# Minibinder mutations at the C-terminal region of serine acetyltransferase

A tyrosine on a strand near the C-terminus marks this site on bacterial serine acetyltransferase, offering both an aromatic face and a hydroxyl for hydrogen bonding. The starting design is a 76-residue minibinder with three helices. All structures and effects described here come from computational prediction, not from measurement.

Target sequence: MVMFETLRDDYVRHGRSLTEPAFVSLAVYRYGRWALGLKNPGARWLAGKLYALMKTLILNVTKVWIPPQVRLGRDFHIIHAEGSLSIHPDVVIGDRCGVMHNVTIGTNMGPGAPVIGDDVFIGVNSCVLGPITIGDRVRIGANTAVTTNVPPDSVVIGSPAKIYPSLPIFAAKKKAPAHE

Starting binder sequence: SEEEEEAFKRHMKKLAKIAERFGGSLDGREELRAALTDFFKENYPEYSDDEAKREAKEYLDVLVEYVEYLEYLEAQ

Folding the sequences together gives this model.
Amino acid sequence: MVMFETLRDDYVRHGRSLTEPAFVSLAVYRYGRWALGLKNPGARWLAGKLYALMKTLILNVTKVWIPPQVRLGRDFHIIHAEGSLSIHPDVVIGDRCGVMHNVTIGTNMGPGAPVIGDDVFIGVNSCVLGPITIGDRVRIGANTAVTTNVPPDSVVIGSPAKIYPSLPIFAAKKKAPAHE
Amino acid sequence: SEEEEEAFKRHMKKLAKIAERFGGSLDGREELRAALTDFFKENYPEYSDDEAKREAKEYLDVLVEYVEYLEYLEAQ
């Protein structure tokens, strides 16, 4: 998939505003990801310097930190830029995921970072930690710390986190729209 | 058992009717919370009444948050 199409999807998902801070944070991530893949050492060094400047500027504005090593799918939605988002470099996130503000996705005091599937929603002030798998179409409630595997089509709530099946009401609602 | 399966089906039908109203708006929230409380009481008998109410409220909060997210996406 071409980077331009991915950025267009991000643009649309974030309200079709080139100055939307959440979109800008995500765009800087996409640029950094592309720069990491450059084969020419000189080009990579120069692109890396530009990335470092852009990342520093936008991180200090939005508090959204998505390292370029993160494997992030299409149509990622940073729903609110007015809080923080912190993602560990080894995280994998699928397509069409949405995250609220004040979310942390990272390791749990040891090796291993989460692998998150497609169509996952993560509520405000929640964290997903450790070498765990989050299945497709999981909905994580607000103020929830997830440290265990979660099967697809689940709702996760509480402290300690409890995993419930998705009831028909979730199935009756349309999924987050895919672009195209 | 057949009785447990039938009770589960009845609850799912109730939730589906309420979900129709909820899916169009948040106006059915109290009815949905009550139906979710009954669902937790029936399917998690180890929960006290207070625990079932708490879980139902938290589950509903996820539903509300997700529905609001979908409405935002549709307005884009």

At the start, the binder's Phe40, Tyr44, Tyr47, Glu55 and Tyr59 surround that tyrosine, the target's Tyr164. Binder helix 3 continues across the target's Val155, Ile157 and Phe121 to His77. Mutations are always in the binder, and each variant is built on and compared with the reference, the best design up to that point.

## Helix 3 near His77 and the binder's periphery

With Y69W, in helix 3, the modelled interface improves. The binder's Tyr69 hydrogen-bonds to the target's His77 and lies against His77, Ile79 and Phe121. Tryptophan keeps all of this and also reaches the target's Cys97 and Gly98. The larger indole probably covers more of the patch while still offering a polar group to the histidine. This variant becomes the reference.

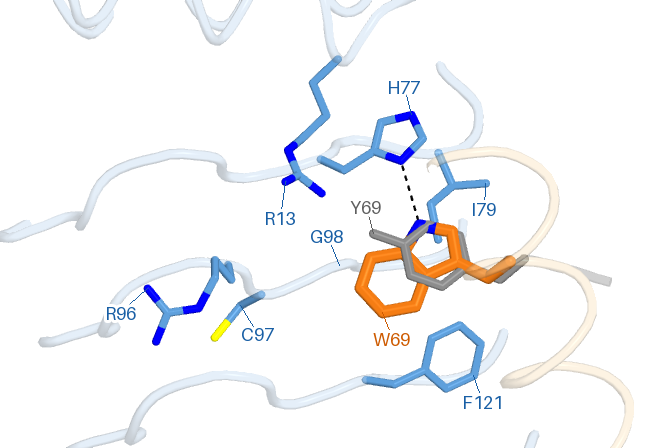
Y69W beside the target's His77, Ile79, Cys97, Gly98 and Phe121, with the old side chain in gray, the new one in orange and target residues in blue. Each close-up shows one of several predicted models, with close polar atoms joined by dashes; the text follows the consensus of the predictions, so the two can differ.

A19I/E74Q/Q76N leaves the modelled interface about the same. In helix 1, Ala19 only grazes the target's Ile169, and isoleucine finds no lasting contact. Near the binder's C-terminus, Gln74 brushes the target's Lys174, and Asn76, like the glutamine before it, skims Val12 and Arg16. Such marginal contacts probably contribute little, and the reference stays.

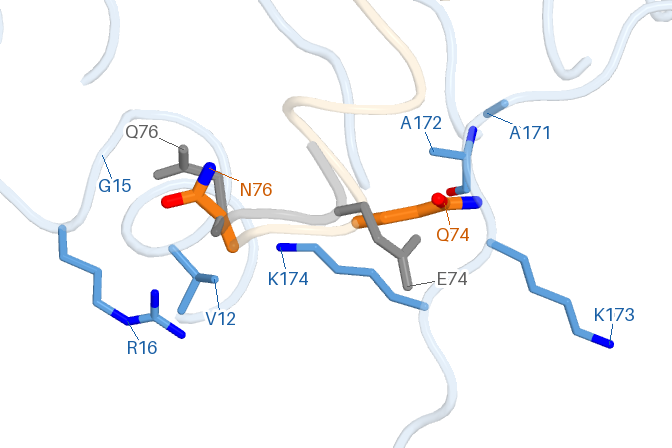
Q76N and E74Q with the target's Val12, Gly15, Arg16 and Lys174.

L15A/E20V/L32F also makes no appreciable difference to the modelled interface. Position 15 in helix 1 still touches the target's Leu167 as alanine, and position 20 makes no stable contact as either residue. In helix 2, Phe32 newly reaches Leu167 and may make up for the smaller side chain at 15. These mutations are not kept.

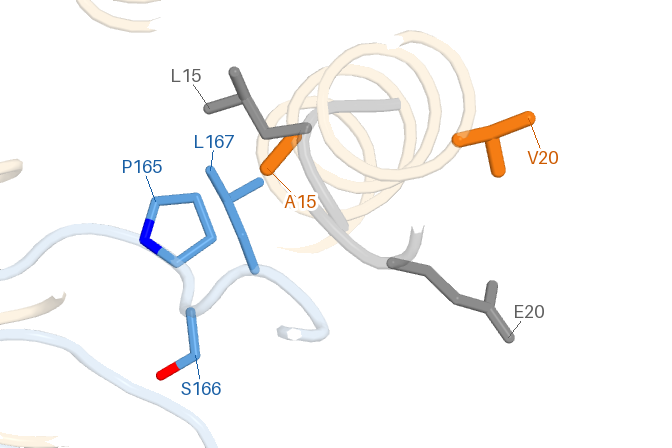
L15A and E20V near the target's Pro165, Ser166 and Leu167, with the old binder overlaid on the new pose.

After Y66F, the modelled interface is essentially unchanged. This helix 3 ring still rests against the target's Phe121 and Arg139, but without a hydroxyl it loses its hydrogen bond to Arg139. Elsewhere, the binder's Ala16 meets the target's Pro168. The hydrogen bond appears dispensable, though the reference keeps tyrosine for now.

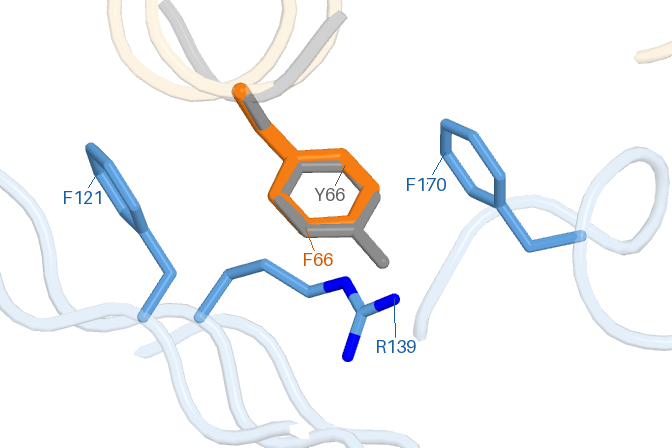
Y66F with the target's Phe121, Arg139 and Phe170.

## Around Tyr164, Val155 and Ile157

F40I/L63F/E65S makes the modelled interface deteriorate sharply. Ile40 in helix 2 still touches the target's Tyr164, and Ser65 in helix 3 still touches Phe121. Phe63 keeps the leucine's contact with the target's Phe170 but trades Leu167 for Ile169. The binder's Tyr47 also shifts its hydrogen bond from the target's Tyr164 to Lys162. Disturbed packing around Tyr164 and Leu167 is a plausible cause, but no single mutation can be blamed, and none is kept.

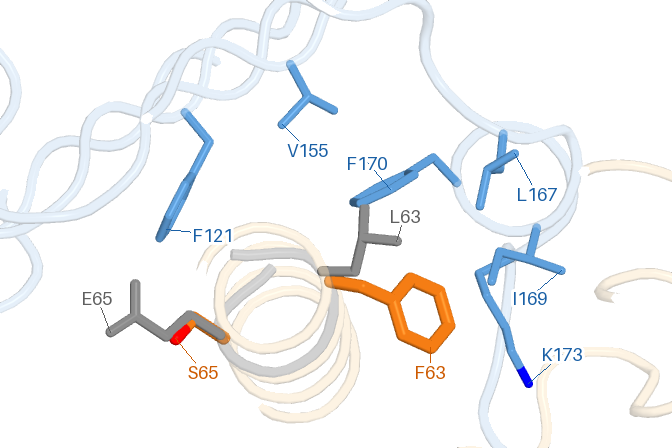
L63F and E65S with the target's Phe121, Leu167, Ile169 and Phe170.

The helix 3 combination E58Q/W69Y/L70M causes the modelled interface to deteriorate. Gln58 stays against the target's Ile157 but lacks the glutamate's hydrogen bond to the Gly158 backbone. Tyr69 gives up the target's Cys97 and Gly98, and Met70 loses the leucine's contact with Lys174. Undoing Y69W, which helps on its own, probably explains at least part of the decline. The reference is unchanged.

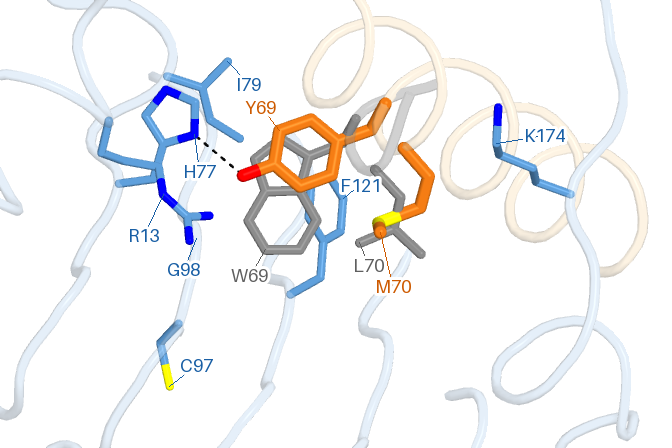
W69Y and L70M with the target's His77, Cys97, Gly98, Phe121 and Lys174.

Under Y47E/Y59E/L70Q, the modelled interface deteriorates severely, and the binder can no longer be placed reliably. In the reference, the binder's loop residue Tyr47 hydrogen-bonds to the target's Tyr164, and Leu70 touches Lys174. Tyr59 in helix 3 lies against the target's Val155, Tyr164 and Leu167 and hydrogen-bonds to the backbone of Pro165 and Leu167. A carboxylate in that largely nonpolar setting is likely to be costly, although the other mutations may contribute. The variant is dropped.

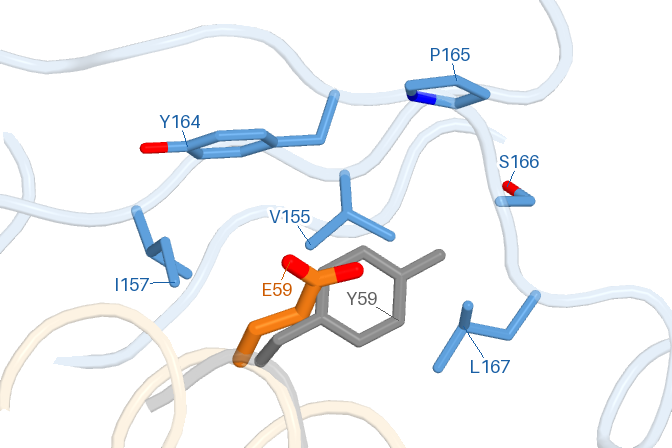
Y59E with the target's Val155, Ile157, Tyr164, Pro165 and Leu167.

A16D/F40Y/L73F likewise makes the modelled interface deteriorate greatly, with no trustworthy arrangement of the complex. In the reference, Ala16 in helix 1 has no lasting target contact, Phe40 touches the target's Tyr164, and Leu73 in helix 3 lies against Arg13. The added charge, hydroxyl or bulk could each disturb the binder's fold or fit, but the contacts do not say which. None is carried forward.

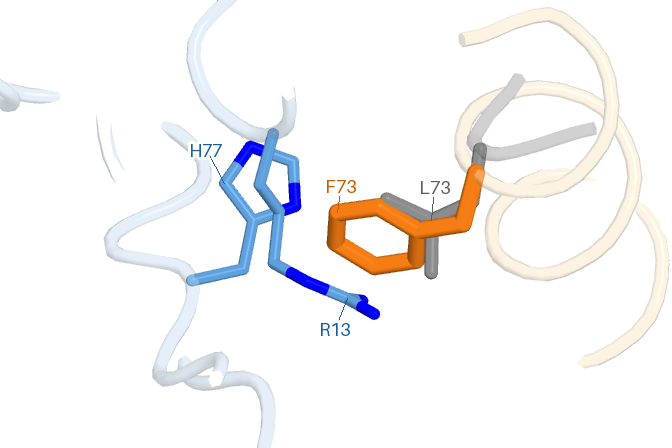
L73F near the target's Arg13 and His77, with the variant overlaid on the reference pose.

The modelled interface holds about level with E20S/E58M/L70V. Position 20 still makes no stable contact, and Val70 loses touch with the target's Lys174. Met58 replaces the glutamate's backbone hydrogen bond with packing against the target's Gly158 and keeps Ile157, which the binder's Tyr59 now reaches too. Nonpolar contact seems an adequate substitute at 58, but the reference stays.

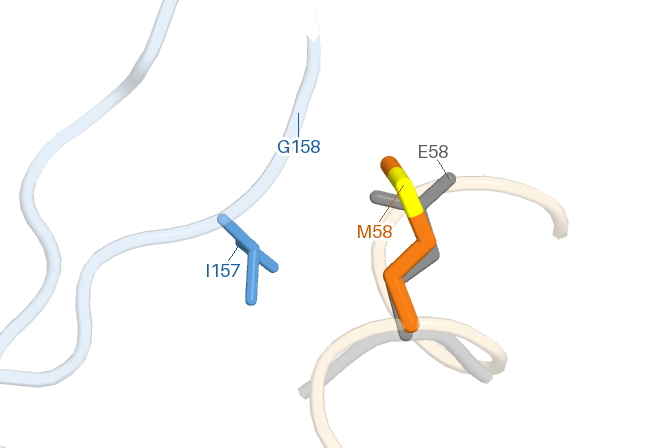
E58M with the target's Ile157 and Gly158.

With E58M/Y59F/Y66F, all in helix 3, the modelled interface improves. Met58 again covers the target's Ile157 and Gly158, and Phe66 stays on Phe121 and Arg139 without a hydrogen bond. Phe59 gives up the tyrosine's backbone hydrogen bonds and fits against the target's Val155, Ile157 and the stretch from Tyr164 to Leu167. The binder's Phe8 gains the target's Pro151 and Tyr164, and Val62 gains Phe121.

Since Y66F is neutral alone and E58M is part of a neutral variant, Y59F is a plausible contributor, perhaps by letting nonpolar surfaces settle closer together. It is not tested alone, so the gain belongs to the combination, which becomes the reference.

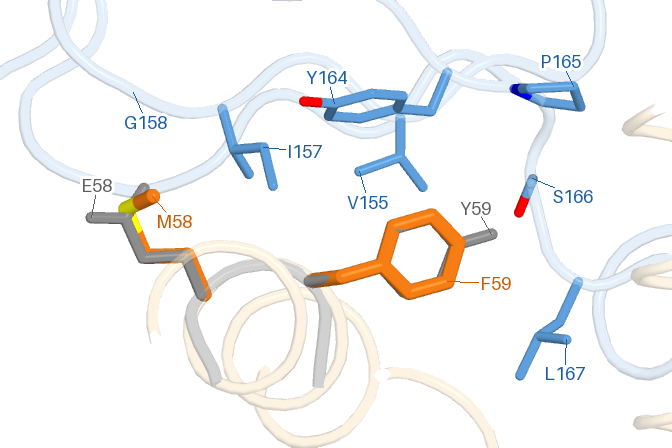
Y59F and E58M with the target's Val155, Ile157, Gly158 and Tyr164 through Leu167.

## Helices 1 and 3 along Pro165 and Leu167

L15F/E55Q/M58Q makes the modelled interface deteriorate drastically, leaving the binder's position uncertain. In the reference, Leu15 sits against the target's Pro165 and Leu167, Glu55 in helix 3 touches and hydrogen-bonds to Tyr164, and Met58 covers Ile157 and Gly158. A ring at 15 may crowd the site, while the glutamines remove a charged hydrogen-bond acceptor and a nonpolar side chain. These effects cannot be separated, and the variant is set aside.

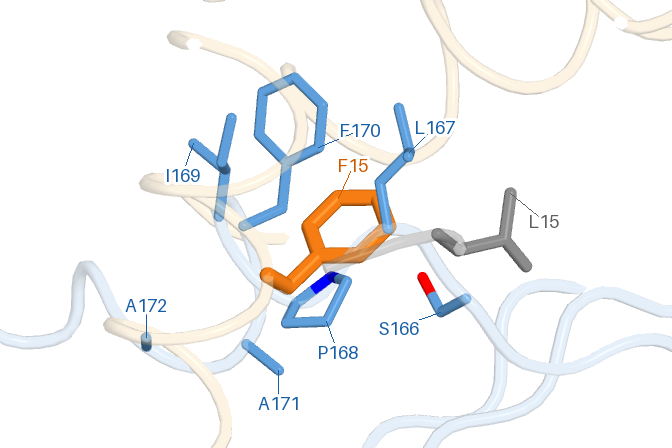
L15F near the target's Ser166, Leu167, Pro168 and Ile169, with the variant overlaid on the reference pose.

On its own, M12F in helix 1 makes the modelled interface deteriorate. Methionine touches the target's Pro165, and phenylalanine extends this to Leu167 and Pro168. The binder's Leu70 also gains the target's Lys174 through Ala176, but Val62 loses Val155. The rigid ring may nudge the binder out of its better fit, so added contacts are not necessarily a benefit. The reference keeps Met12.

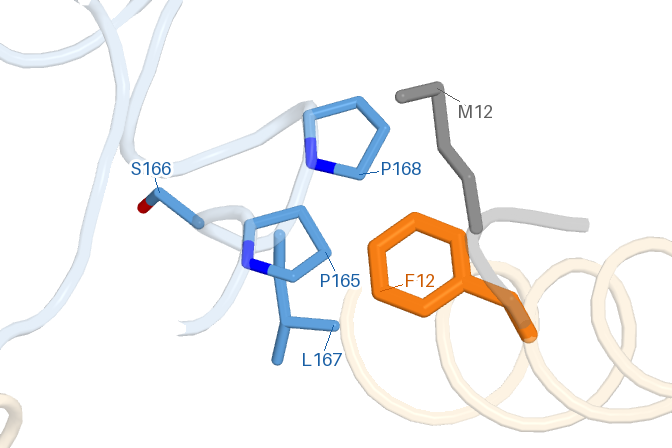
M12F with the target's Pro165 through Pro168, with the old binder overlaid on the new pose.

For F8I/M58E/F59M, the modelled interface deteriorates heavily, and no dependable complex emerges. The variant removes the Phe8 ring in helix 1 from the target's Pro151, Tyr164 and Pro165, and the Phe59 ring from its seat between Val155 and Leu167. It also returns a charge to position 58. Isoleucine and methionine are both hydrophobic, which suggests that ring shape or size matters at one or both positions. The reference stands.

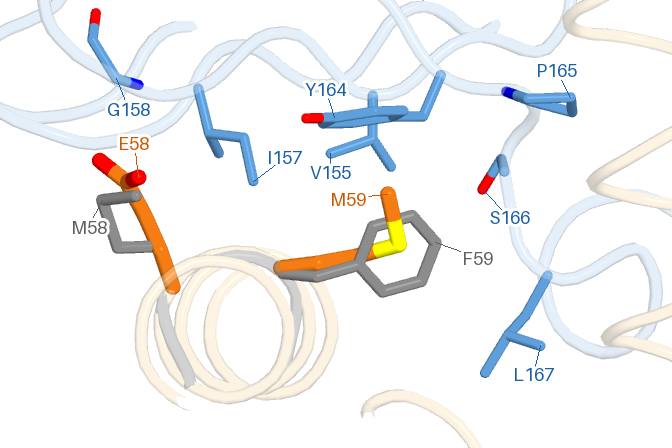
F59M and M58E near the target's Val155, Ile157, Gly158 and Tyr164, with the variant overlaid on the reference pose.

The modelled interface also deteriorates steeply with E20L/Y44V/L63W, again without a reliable placement of the binder. In the reference, Glu20 has no stable target contact, the loop residue Tyr44 lies against the target's Tyr164, and Leu63 touches Leu167. Valine may be too short to replace the ring at 44, and tryptophan too large for 63. The latter fits the earlier variant containing L63F, but neither isolates that position. Nothing is kept.

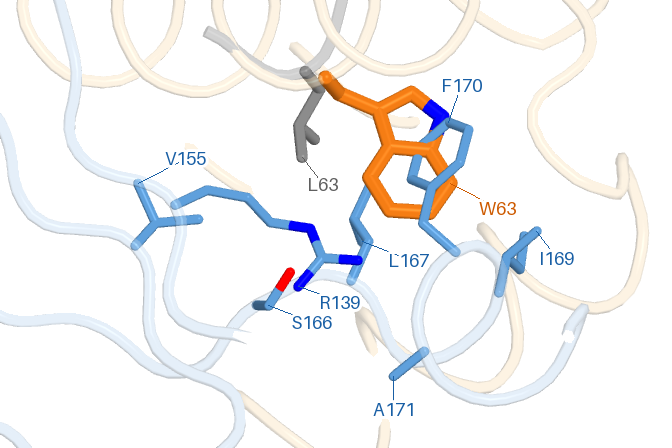
L63W near the target's Val155, Leu167, Ile169 and Phe170, with the variant overlaid on the reference pose.

M58E/F59Y/W69Y restores three starting residues, and the modelled interface deteriorates markedly. Glu58 only grazes the target's Ile157 and Gly158. Tyr59 regains its backbone hydrogen bonds but loses Ile157 and Ser166, and Tyr69 loses Cys97 and Gly98. The binder shifts, with its Phe8 leaving the target's Pro151 and Tyr164 and its Glu55 forming a salt bridge with Lys162. The recovered polar interactions apparently do not repay the lost packing, and the reference stays.

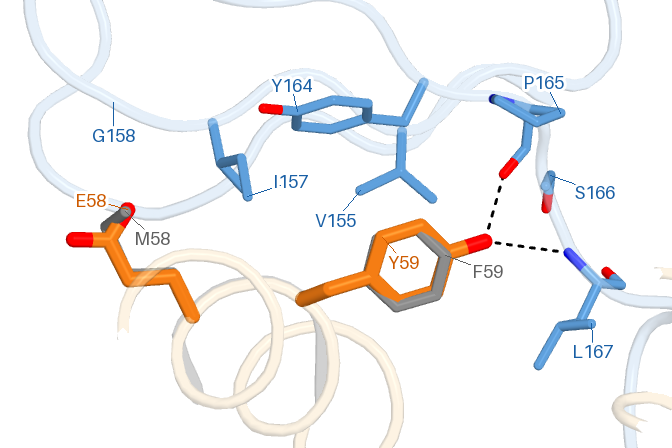
F59Y and M58E with the target's Val155, Ile157, Gly158 and Tyr164 through Leu167.

## Pro151 and the two ends of the interface

When helix 1 carries F8W/H11R/M12A, the modelled interface improves. Trp8 keeps the phenylalanine's contacts with the target's Pro151, Tyr164 and Pro165 and adds Ser154 and Ile163. Arg11 only brushes the target's Pro165, which the histidine lay against, while Ala12 remains in contact with it. The binder's Leu63 takes over from Val62 at the target's Val155. A larger ring at 8, with a small residue one turn away to give it room, is a plausible explanation, though neither is isolated. All three mutations enter the reference.

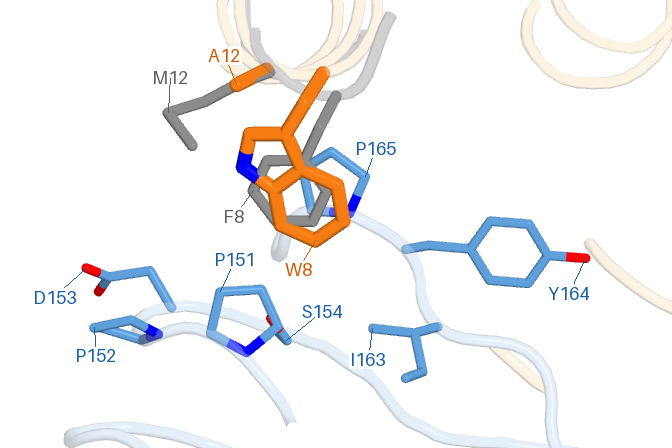
F8W and M12A with the target's Pro151, Ser154, Ile163, Tyr164 and Pro165.

With A12E/F59H/W69Y, the modelled interface deteriorates. Glu12 still touches the target's Pro165 but puts a charge beside its nonpolar ring. His59 keeps the target's Val155 and Ser166 and hydrogen-bonds to the Leu167 backbone, yet loses its packing against Tyr164, Pro165 and Leu167. Tyr69 again falls short of Cys97 and Gly98. Reduced coverage at 59 and 69 probably contributes, and the variant is not adopted.

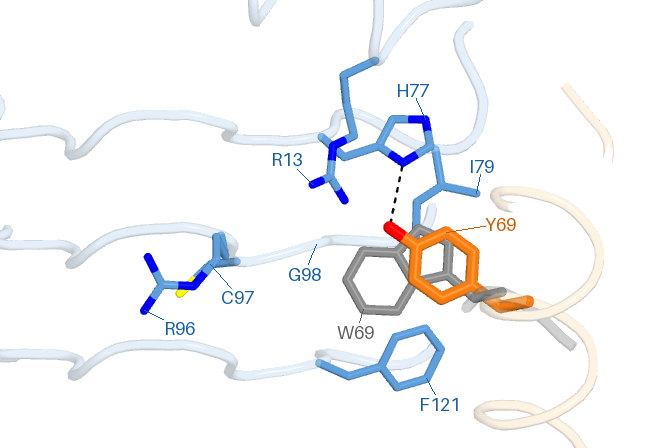
W69Y with the target's His77, Ile79, Cys97, Gly98 and Phe121.

A19L/L73N/Q76Y makes the modelled interface deteriorate substantially. Leu19 loses the alanine's contacts with the target's Leu167 and Pro168, and the binder's Leu15, Ile18 and Leu32 all leave Leu167, although Ala16 gains it. Asn73 hydrogen-bonds to the target's Arg13 and His77, where leucine only packed, and Tyr76 settles against Gly15. The added bulk at 19 may disrupt the cluster around Leu167. A19I is tolerated in an earlier design, however, where position 19 makes only marginal contact, so the cause remains uncertain. The reference is retained.

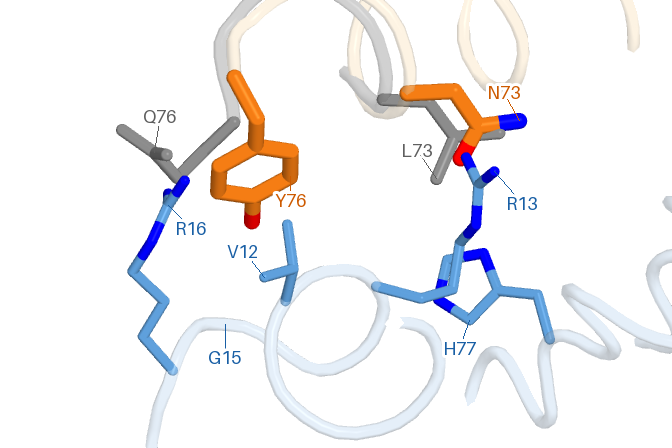
Q76Y and L73N with the target's Val12, Arg13, Gly15, Arg16 and His77.

## What the predictions favor at this site

The best design overall carries F8W/H11R/M12A/E58M/Y59F/Y66F/Y69W. Its modelled interface is greatly improved over the start and is predicted with confidence.

Final binder sequence: SEEEEEAWKRRAKKLAKIAERFGGSLDGREELRAALTDFFKENYPEYSDDEAKREAKMFLDVLVEFVEWLEYLEAQ

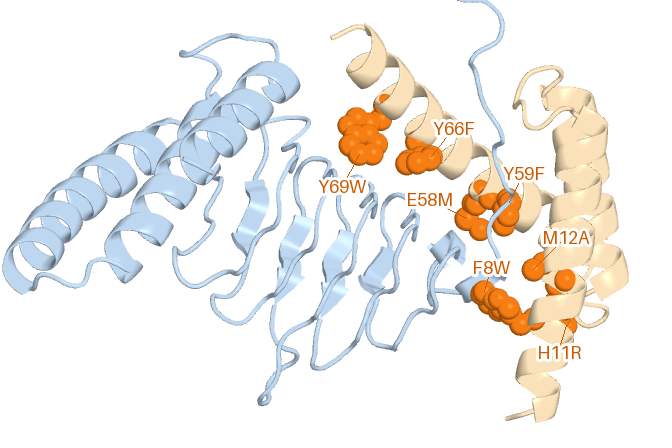
The whole final complex, with the target in pale blue, the binder in pale orange and the side chains that differ from the start as orange spheres.

The predictions favor broad aromatic packing at three binder positions. Trp69, the only gain shown by a single mutation, covers the target's Ile79, Cys97, Gly98 and Phe121 while hydrogen-bonding to His77. Phe59 fits among the target's Val155, Tyr164 and Leu167, and Trp8 spans Pro151, Ile163, Tyr164 and Pro165. Both are supported only as parts of combinations.

Around these rings, the favored design uses aliphatic side chains: Met58 on the target's Ile157, and Leu15, Ala19 and Leu63 on Leu167, with a small Ala12 beside Pro165. It also retains the binder's Phe40, Tyr44, Tyr47 and Glu55 around the target's Tyr164, and every variant that alters one of them fares far worse, though always alongside other mutations. Position 66 accepts phenylalanine or tyrosine, and positions 20 and 74 appear tolerant.

The predictions disfavor phenylalanine at 12 and a return to tyrosine at 69. With less certainty, they also argue against large rings at 15 and 63 and charged or polar side chains at 59. Extra hydrogen bonds do not appear to compensate for lost nonpolar packing on this target.